# Reworking a helical minibinder for a Kingella nucleotidyltransferase

A phenylalanine on a loop, with aromatic, aliphatic and charged neighbours, marks this site on the polymerase beta nucleotidyltransferase domain-containing protein of Kingella negevensis. All structures and binding outcomes below were computed, and none was measured.

Target: MIDLTETHYHIVQAILSRYLPPHYRAWAFGSRVKGTTRQYSDLNLAIISKTPLDLTTLTLLENAFSDSDLPFIVDIVDWASCDRVFQQIIQQNYQEIPF

Starting 94-residue binder: DDEEAVEKVEEFKAEFKEAKKKLLEKIKKFGIDSEEIEEYLDEIEEQFDEAVDEEKEGGSSSIAVLILSRMWRQFRIFFKFLKEMVEEKEKEKQ

Modelled complex:
Amino acid sequence: MIDLTETHYHIVQAILSRYLPPHYRAWAFGSRVKGTTRQYSDLNLAIISKTPLDLTTLTLLENAFSDSDLPFIVDIVDWASCDRVFQQIIQQNYQEIPF
Amino acid sequence: DDEEAVEKVEEFKAEFKEAKKKLLEKIKKFGIDSEEIEEYLDEIEEQFDEAVDEEKEGGSSSIAVLILSRMWRQFRIFFKFLKEMVEEKEKEKQ
Repeated sequence: MIDLTETHYHIVQAILSRYLPPHYRAWAFGSRVKGTTRQYSDLNLAIISKTPLDLTTLTLLENAFSDSDLPFIVDIVDWASCDRVFQQIIQQNYQEIPF
Repeated sequence: DDEEAVEKVEEFKAEFKEAKKKLLEKIKKFGIDSEEIEEYLDEIEEQFDEAVDEEKEGGSSSIAVLILSRMWRQFRIFFKFLKEMVEEKEKEKQ
């Protein structure tokens, strides 16, 4: 269960769907998944693919989240570029966001 | 301007080195296994050096700056998450 309102959840889905090709996945992790959310805690999203996300797509995603009505920062993590330790940390506690 | 791009890359490298030093000090202080993290950070430093060398050999400075700013952003997210992990370990010791 991800600590997001239904409205915020749908905003996240719409942005991901608009900018990511269908073979990508998105995993939420961090405080909003652990149940330790503070008001306005960041939403951390790992974008899952075999290859790194290209710079243009990543910039478009970040700008779209920044321009959105979400009241918190969305941090985008490129899974394929992550260190193995970071990947393991994410894998221990995540929730997929389908889009 | 090539000189401005080289200055940007050197600024990123300096900020990265300082952030790396502070992170590794905290990780070691709380007994967290740091070997793989150190290797990862060393590889990033090598990529900074390679980007600077490629720029001096006539590569595109704008592309190198964009790539490194991208890596820098990913690195800051990683640091934030590791800092949170260290803080959780501090609470457990108390």

Each trial modified the reference, meaning the best design so far. Target residues are labelled as such, and all others belong to the binder.

## Trial 1: Leu66→Ala + Phe81→Leu

On the binder's third helix, Leu66 rested on target Leu55, and Phe81 on target Phe29, Phe86 and Ile89. Predicted binding held steady, so the reference stayed. Ala66 only grazed its partner, while Leu81 kept the phenylalanine's contacts, suggesting that this hydrophobic patch did not require a ring.

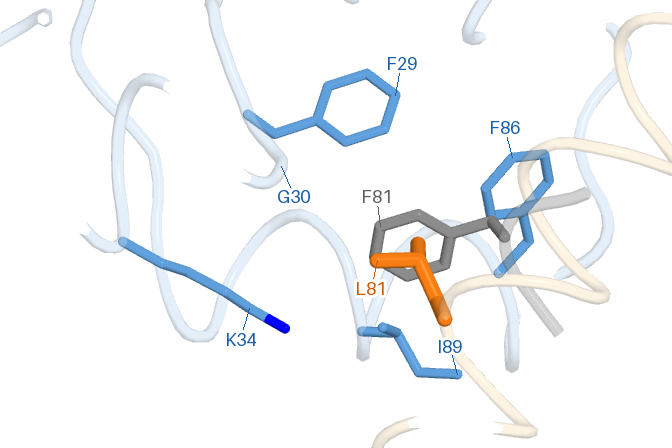
Phe81→Leu near target Phe29, Phe86 and Ile89, with the old side chain gray, the new one orange and target residues blue. The close-ups each come from a single predicted structure, whose polar contacts are dashed; the text follows the consensus of the predictions, so the two can differ.

## Trial 2: Arg73→Gln + Ile77→Leu

Arg73 formed a salt bridge with target Glu62, and Ile77 lay against target strand residues Asp75 and Val77. This form was predicted to grip about as tightly and was set aside. Gln73 hardly reached target Glu62, and Leu77 traded target Val77 for Phe86. The bridge was either dispensable or compensated for.

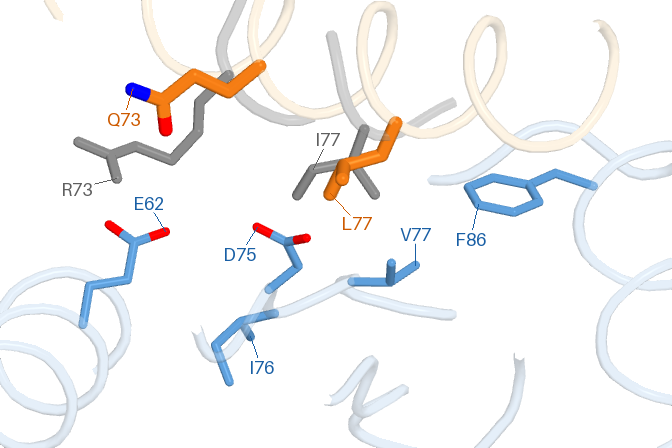
Arg73→Gln + Ile77→Leu beside target Glu62, Asp75, Val77 and Phe86.

## Trial 3: Tyr40→Ala + Val65→Phe + Arg70→Phe

Tyr40, on the second helix, touched target Asp83, and Val65 had no steady partner. Arg70 lay across target Leu55 and Leu58 and paired with target Glu62. Modelled affinity stayed level, leaving the reference unchanged. Ala40 touched target Asp83 and Val85, Phe65 made no lasting contact, and Phe70 covered both leucines and target Asp78. Ring packing may have offset the lost salt bridge.

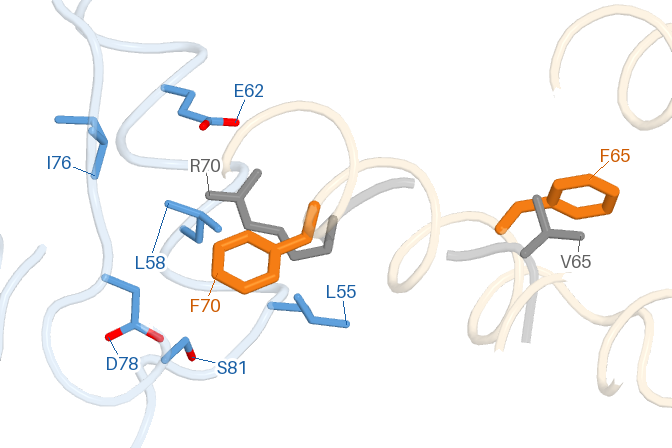
Arg70→Phe + Val65→Phe, with target Leu55, Leu58, Glu62 and Asp78.

## Trial 4: Asp1→Ser + Arg73→Leu + Phe81→Met

Asp1 had no regular target contact, Arg73 paired with target Glu62, and Phe81 sat on the patch around target Phe29. The takeaway was little change in predicted binding, and the reference stood. The complex could not be modelled reliably, so no contacts could explain the result.

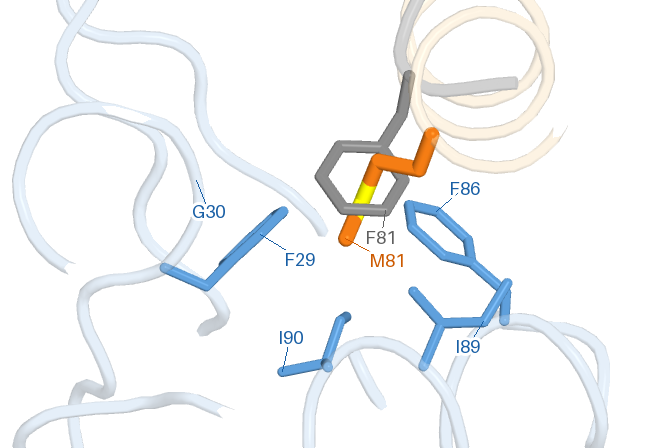
Phe81→Met near target Phe29, Phe86 and Ile89.

## Trial 5: Glu36→Ile + Ile77→Thr + Phe78→Met

Glu36 paired with target Arg84 and touched target Val85. Ile77 lay on target Asp75 and Val77, and Phe78 on target Phe86. This binder was predicted to grip less tightly and was dropped. Its placement was uncertain, and no single replacement could be blamed.

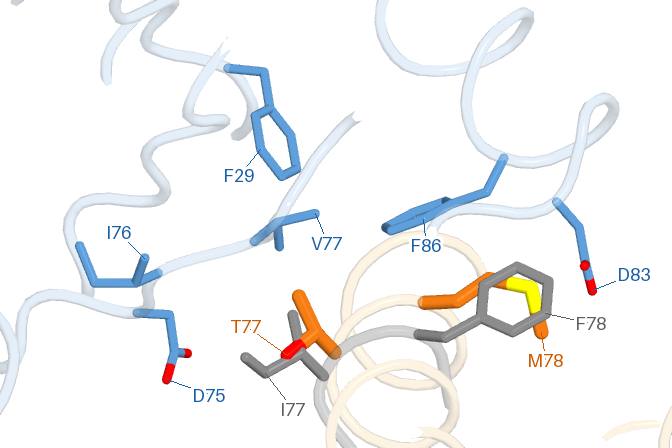
Ile77→Thr + Phe78→Met near target Asp75, Val77 and Phe86.

## Trial 6: Gln74→Lys + Phe81→Leu + Glu88→Asp

Gln74 touched target Val77 and hydrogen-bonded to the backbone of target Asp78. Phe81 occupied the hydrophobic patch, and Glu88 paired with target Lys34. Computed affinity was about the same, so nothing was kept. Again, no dependable pose emerged to interpret.

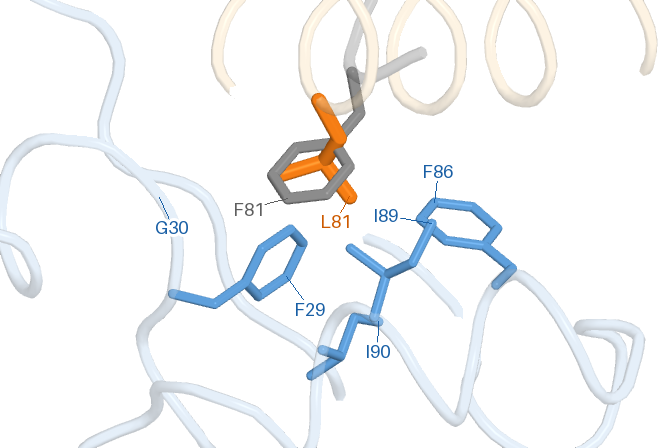
Phe81→Leu beside target Phe29, Gly30, Phe86 and Ile89.

## Trial 7: Glu36→Thr + Leu66→Ile + Arg70→Ser

Glu36 engaged target Arg84 and Val85, Leu66 met target Leu55, and Arg70 spanned target Leu55, Leu58 and Glu62. Predicted binding held its level, and the reference remained. Thr36 lost contact, Ile66 kept its partner, and Ser70 just brushed the leucines. The lost salt bridges apparently contributed little in this design.

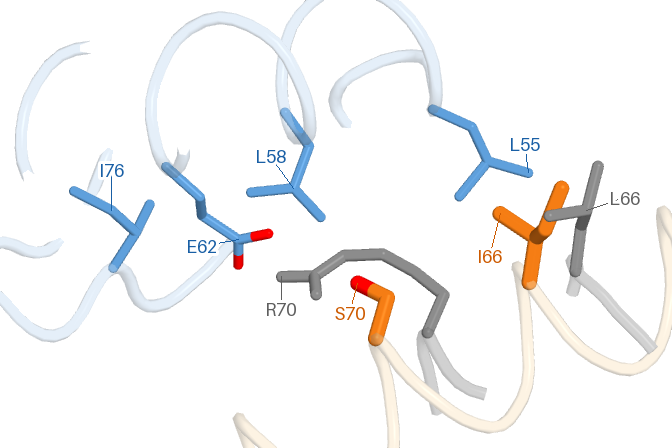
Arg70→Ser + Leu66→Ile facing target Leu55, Leu58 and Glu62.

## Trial 8: Ile67→Lys + Ile77→Thr

Ile67 had no steady partner, while Ile77 pressed on target Asp75 and Val77. This form gripped more tightly in the prediction and became the reference.

Lys67 reached target Leu55, presumably with its hydrocarbon stem. Thr77 hydrogen-bonded to target Asp75 and touched target Phe86, while Gln74 gained a hydrogen bond to target Ser81. A hydroxyl plausibly suits a neighbouring carboxylate, but Thr77 also appeared in the unsuccessful trial 5, so it was no guarantee.

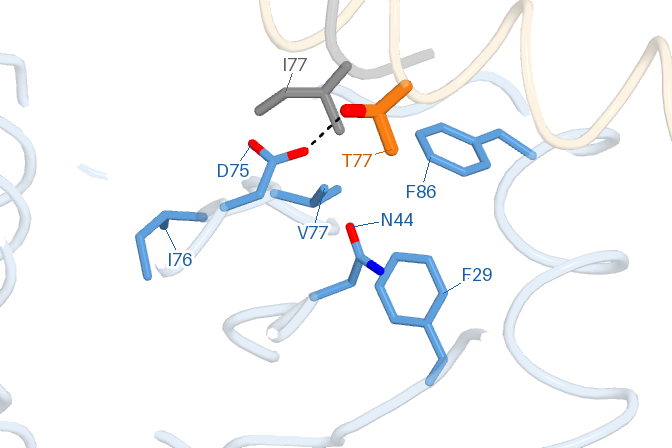
Ile77→Thr among target Phe29, Asp75, Val77 and Phe86.

## Trial 9: Lys8→Arg + Tyr40→Ala + Arg70→Phe

Lys8, on the first helix, lacked target contacts, and Tyr40 touched target Asp83. Arg70 now lay along target Leu55, Leu58, Thr59 and Glu62, making polar bonds to the last two. Predicted affinity went up, and all three replacements were carried forward.

Arg8 stayed off the interface, Ala40 met target Val85, and Phe70 kept the arginine's packing without its polar bonds. A ring should suit those leucines, yet Ala40 and Phe70 brought no gain in trial 3, so the surrounding sequence probably mattered.

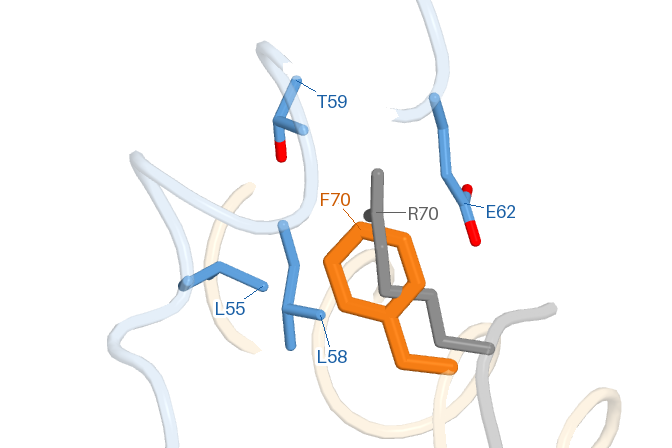
Arg70→Phe against target Leu55, Leu58, Thr59 and Glu62.

## Trial 10: Glu43→Arg + Phe81→Glu

Glu43 skimmed target Asp83, and Phe81 contacted target Phe29, Gly30, Asn44 and Ile89. Here predicted binding improved, giving a new reference.

Arg43 formed a salt bridge with target Asp83, although it sat near the like-charged target Arg84. Glu81 still leaned on target Phe29 and paired with target Lys34. Complementary charges were the likely benefit, but neither replacement was tested alone.

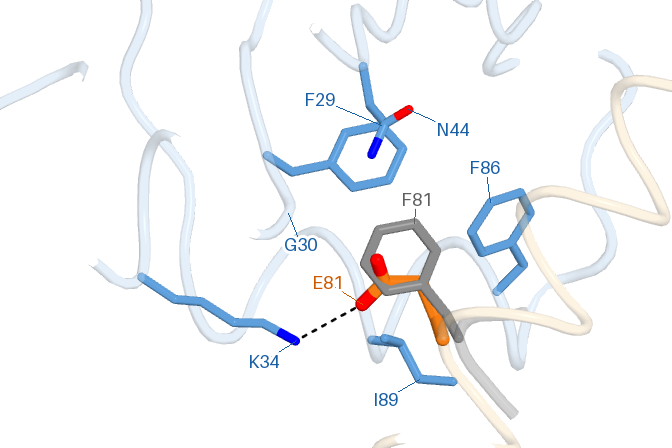
Phe81→Glu near target Phe29, Lys34, Asn44 and Ile89.

## Trial 11: Glu36→Phe + Glu81→Tyr

Glu36 rested on target Val85, and Glu81 engaged target Phe29 and Lys34. The modelled grip loosened, so the variant was discarded. Phe36 kept its contact. Tyr81 packed against target Phe29, Gly30 and Ile89 and hydrogen-bonded to the glycine's backbone, which may not have repaid the lost salt bridge.

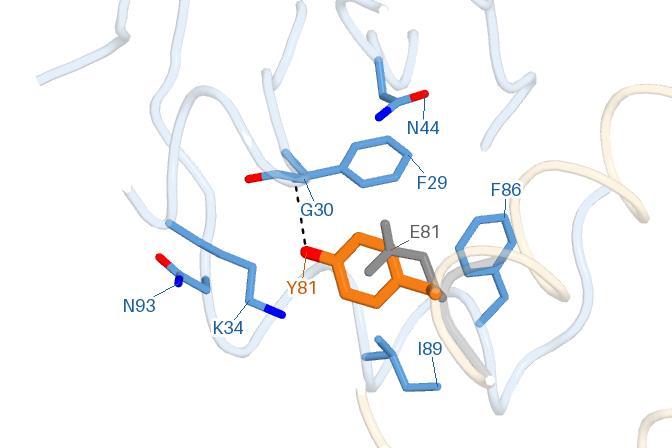
Glu81→Tyr beside target Phe29, Gly30, Lys34 and Ile89.

## Trial 12: Gly58→Ser + Ser69→Val + Trp72→Phe

Neither Gly58 on the second helix nor Ser69 and Trp72 on the third touched the target consistently. Computed affinity rose, and this became the reference. The new side chains also stayed off the interface, so contacts did not explain the gain. Better packing within the binder was one possibility.

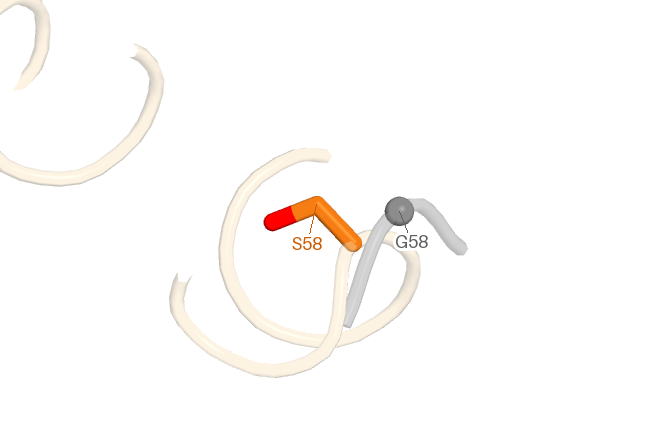
Gly58→Ser, with the old binder overlaid on the new pose and no target residue close enough to draw.

## Trial 13: Arg73→Met + Lys80→Gln + Glu81→Phe

Arg73 paired with target Glu62. Lys80 bridged to target Asp42 and Asp75 and hydrogen-bonded to target Asn44, while Glu81 engaged target Phe29 and Lys34. Predicted binding deteriorated, and the reference was retained.

Met73 merely packed on target Glu62, Gln80 lost contact, and Phe81 returned to the hydrophobic patch. Removing so much charge pairing probably hurt. As in trial 11, an aromatic had displaced Glu81, though again alongside other changes.

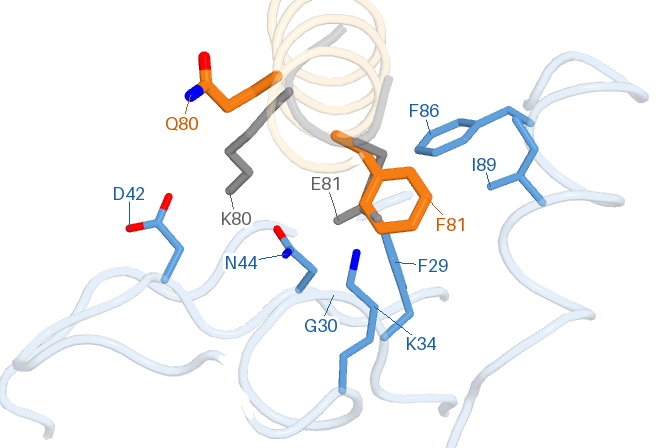
Glu81→Phe + Lys80→Gln near target Phe29, Lys34, Asp42 and Asn44.

## Trial 14: Phe16→Leu + Phe30→Leu + Val86→Leu

Phe16 and Phe30 on the first helix and Val86 on the third had no steady target partners. This form was predicted to hold on more tightly and took over as the reference. The leucines made no lasting contacts either. Elsewhere, Glu36 met target Val85, Leu82 met target Ile89, and Glu88 lost its bridge to target Lys34. The helices may have settled differently.

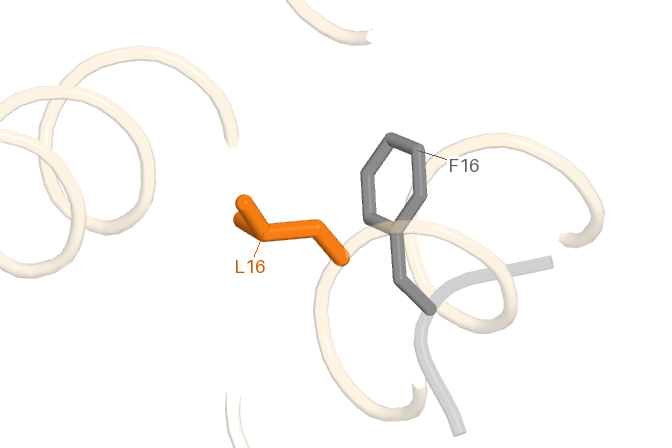
Phe16→Leu, with no target residue near enough to show.

## Trial 15: Thr77→Val + Phe78→Asn

Thr77 hydrogen-bonded to target Asp75 and touched target Phe29, Val77 and Phe86. Phe78 covered target Val85, Phe86 and Ile89. Modelled affinity barely moved, so neither replacement was kept.

The new valine packed without the hydrogen bond, and Asn78 retained only target Phe86. Ile44 and Phe79 moved against that same ring, perhaps compensating.

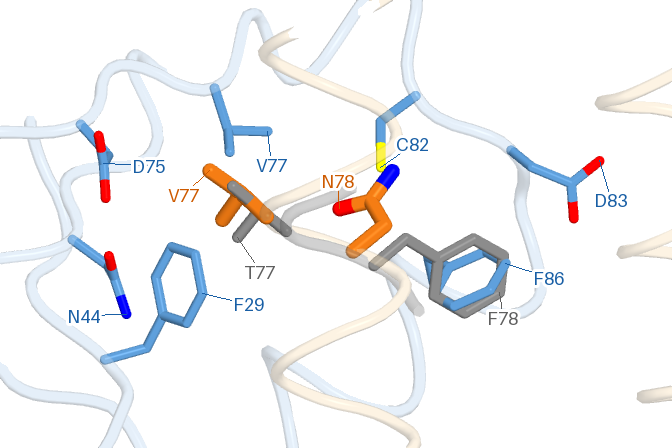
Thr77→Val + Phe78→Asn near target Phe29, Asp75, Val77 and Phe86.

## Trial 16: Ile44→Thr + Glu46→Lys + Glu55→Leu + Val65→Phe

Ile44 grazed target Asp83, while Glu46, Glu55 and Val65 had no regular partners. The takeaway was improved predicted binding, and these replacements were adopted. None of the new residues touched the target steadily, so the contacts left the gain unexplained.

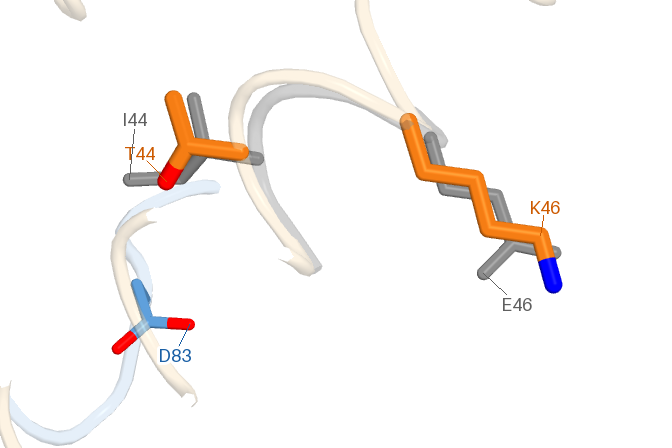
Ile44→Thr + Glu46→Lys, with target Asp83.

## What the predictions favor for this target

The best design came from trial 16 and combined the replacements of trials 8, 9, 10, 12, 14 and 16. Its predicted binding was far better than the starting design's, with a confidently modelled interface.

Final binder: DDEEAVERVEEFKAELKEAKKKLLEKIKKLGIDSEEIEEALDRTEKQFDEAVDELKESGSSSIAFLKLVFMFRQFRTFFKELKEMLEEKEKEKQ

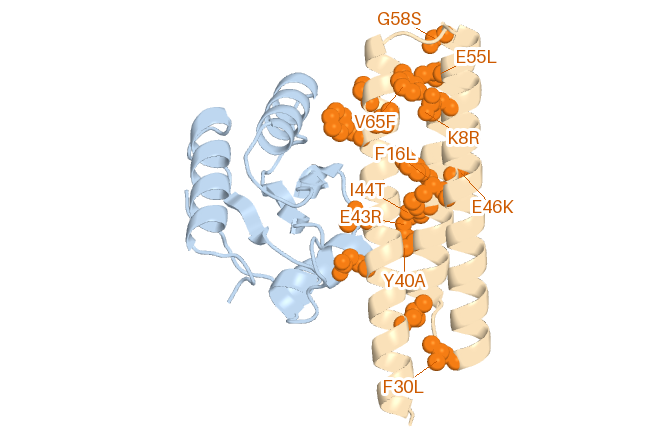
The final complex, with the target pale blue, the binder pale orange and side chains differing from the start as orange spheres.

The predictions favored a largely hydrophobic third-helix face. Leu66, Lys67 and Phe70 covered target Leu55, with Phe70 extending to target Leu58. Phe78 lay on target Val85 and Phe86, and Leu82 on target Ile89. Between these groups, Gln74 hydrogen-bonded to target Ser81 and the backbone of target Asp78, and the small, polar Thr77 to target Asp75. Variants with smaller side chains at 66, 70 or 78, or valine at 77, were tolerated without gain.

Around that face, the models favored matched charges: Glu81 and Glu84 for target Lys34, Arg43 for target Asp83, and Glu36 for target Arg84, with little Ala40 against target Val85. Positions away from the interface also deserve attention, since several predicted gains came from them.

The combinations to avoid were those that swapped Glu81 for an aromatic while stripping other charges, and the one that replaced Glu36, Ile77 and Phe78 together. Because replacements always came in groups, these preferences are best treated as leads to test singly.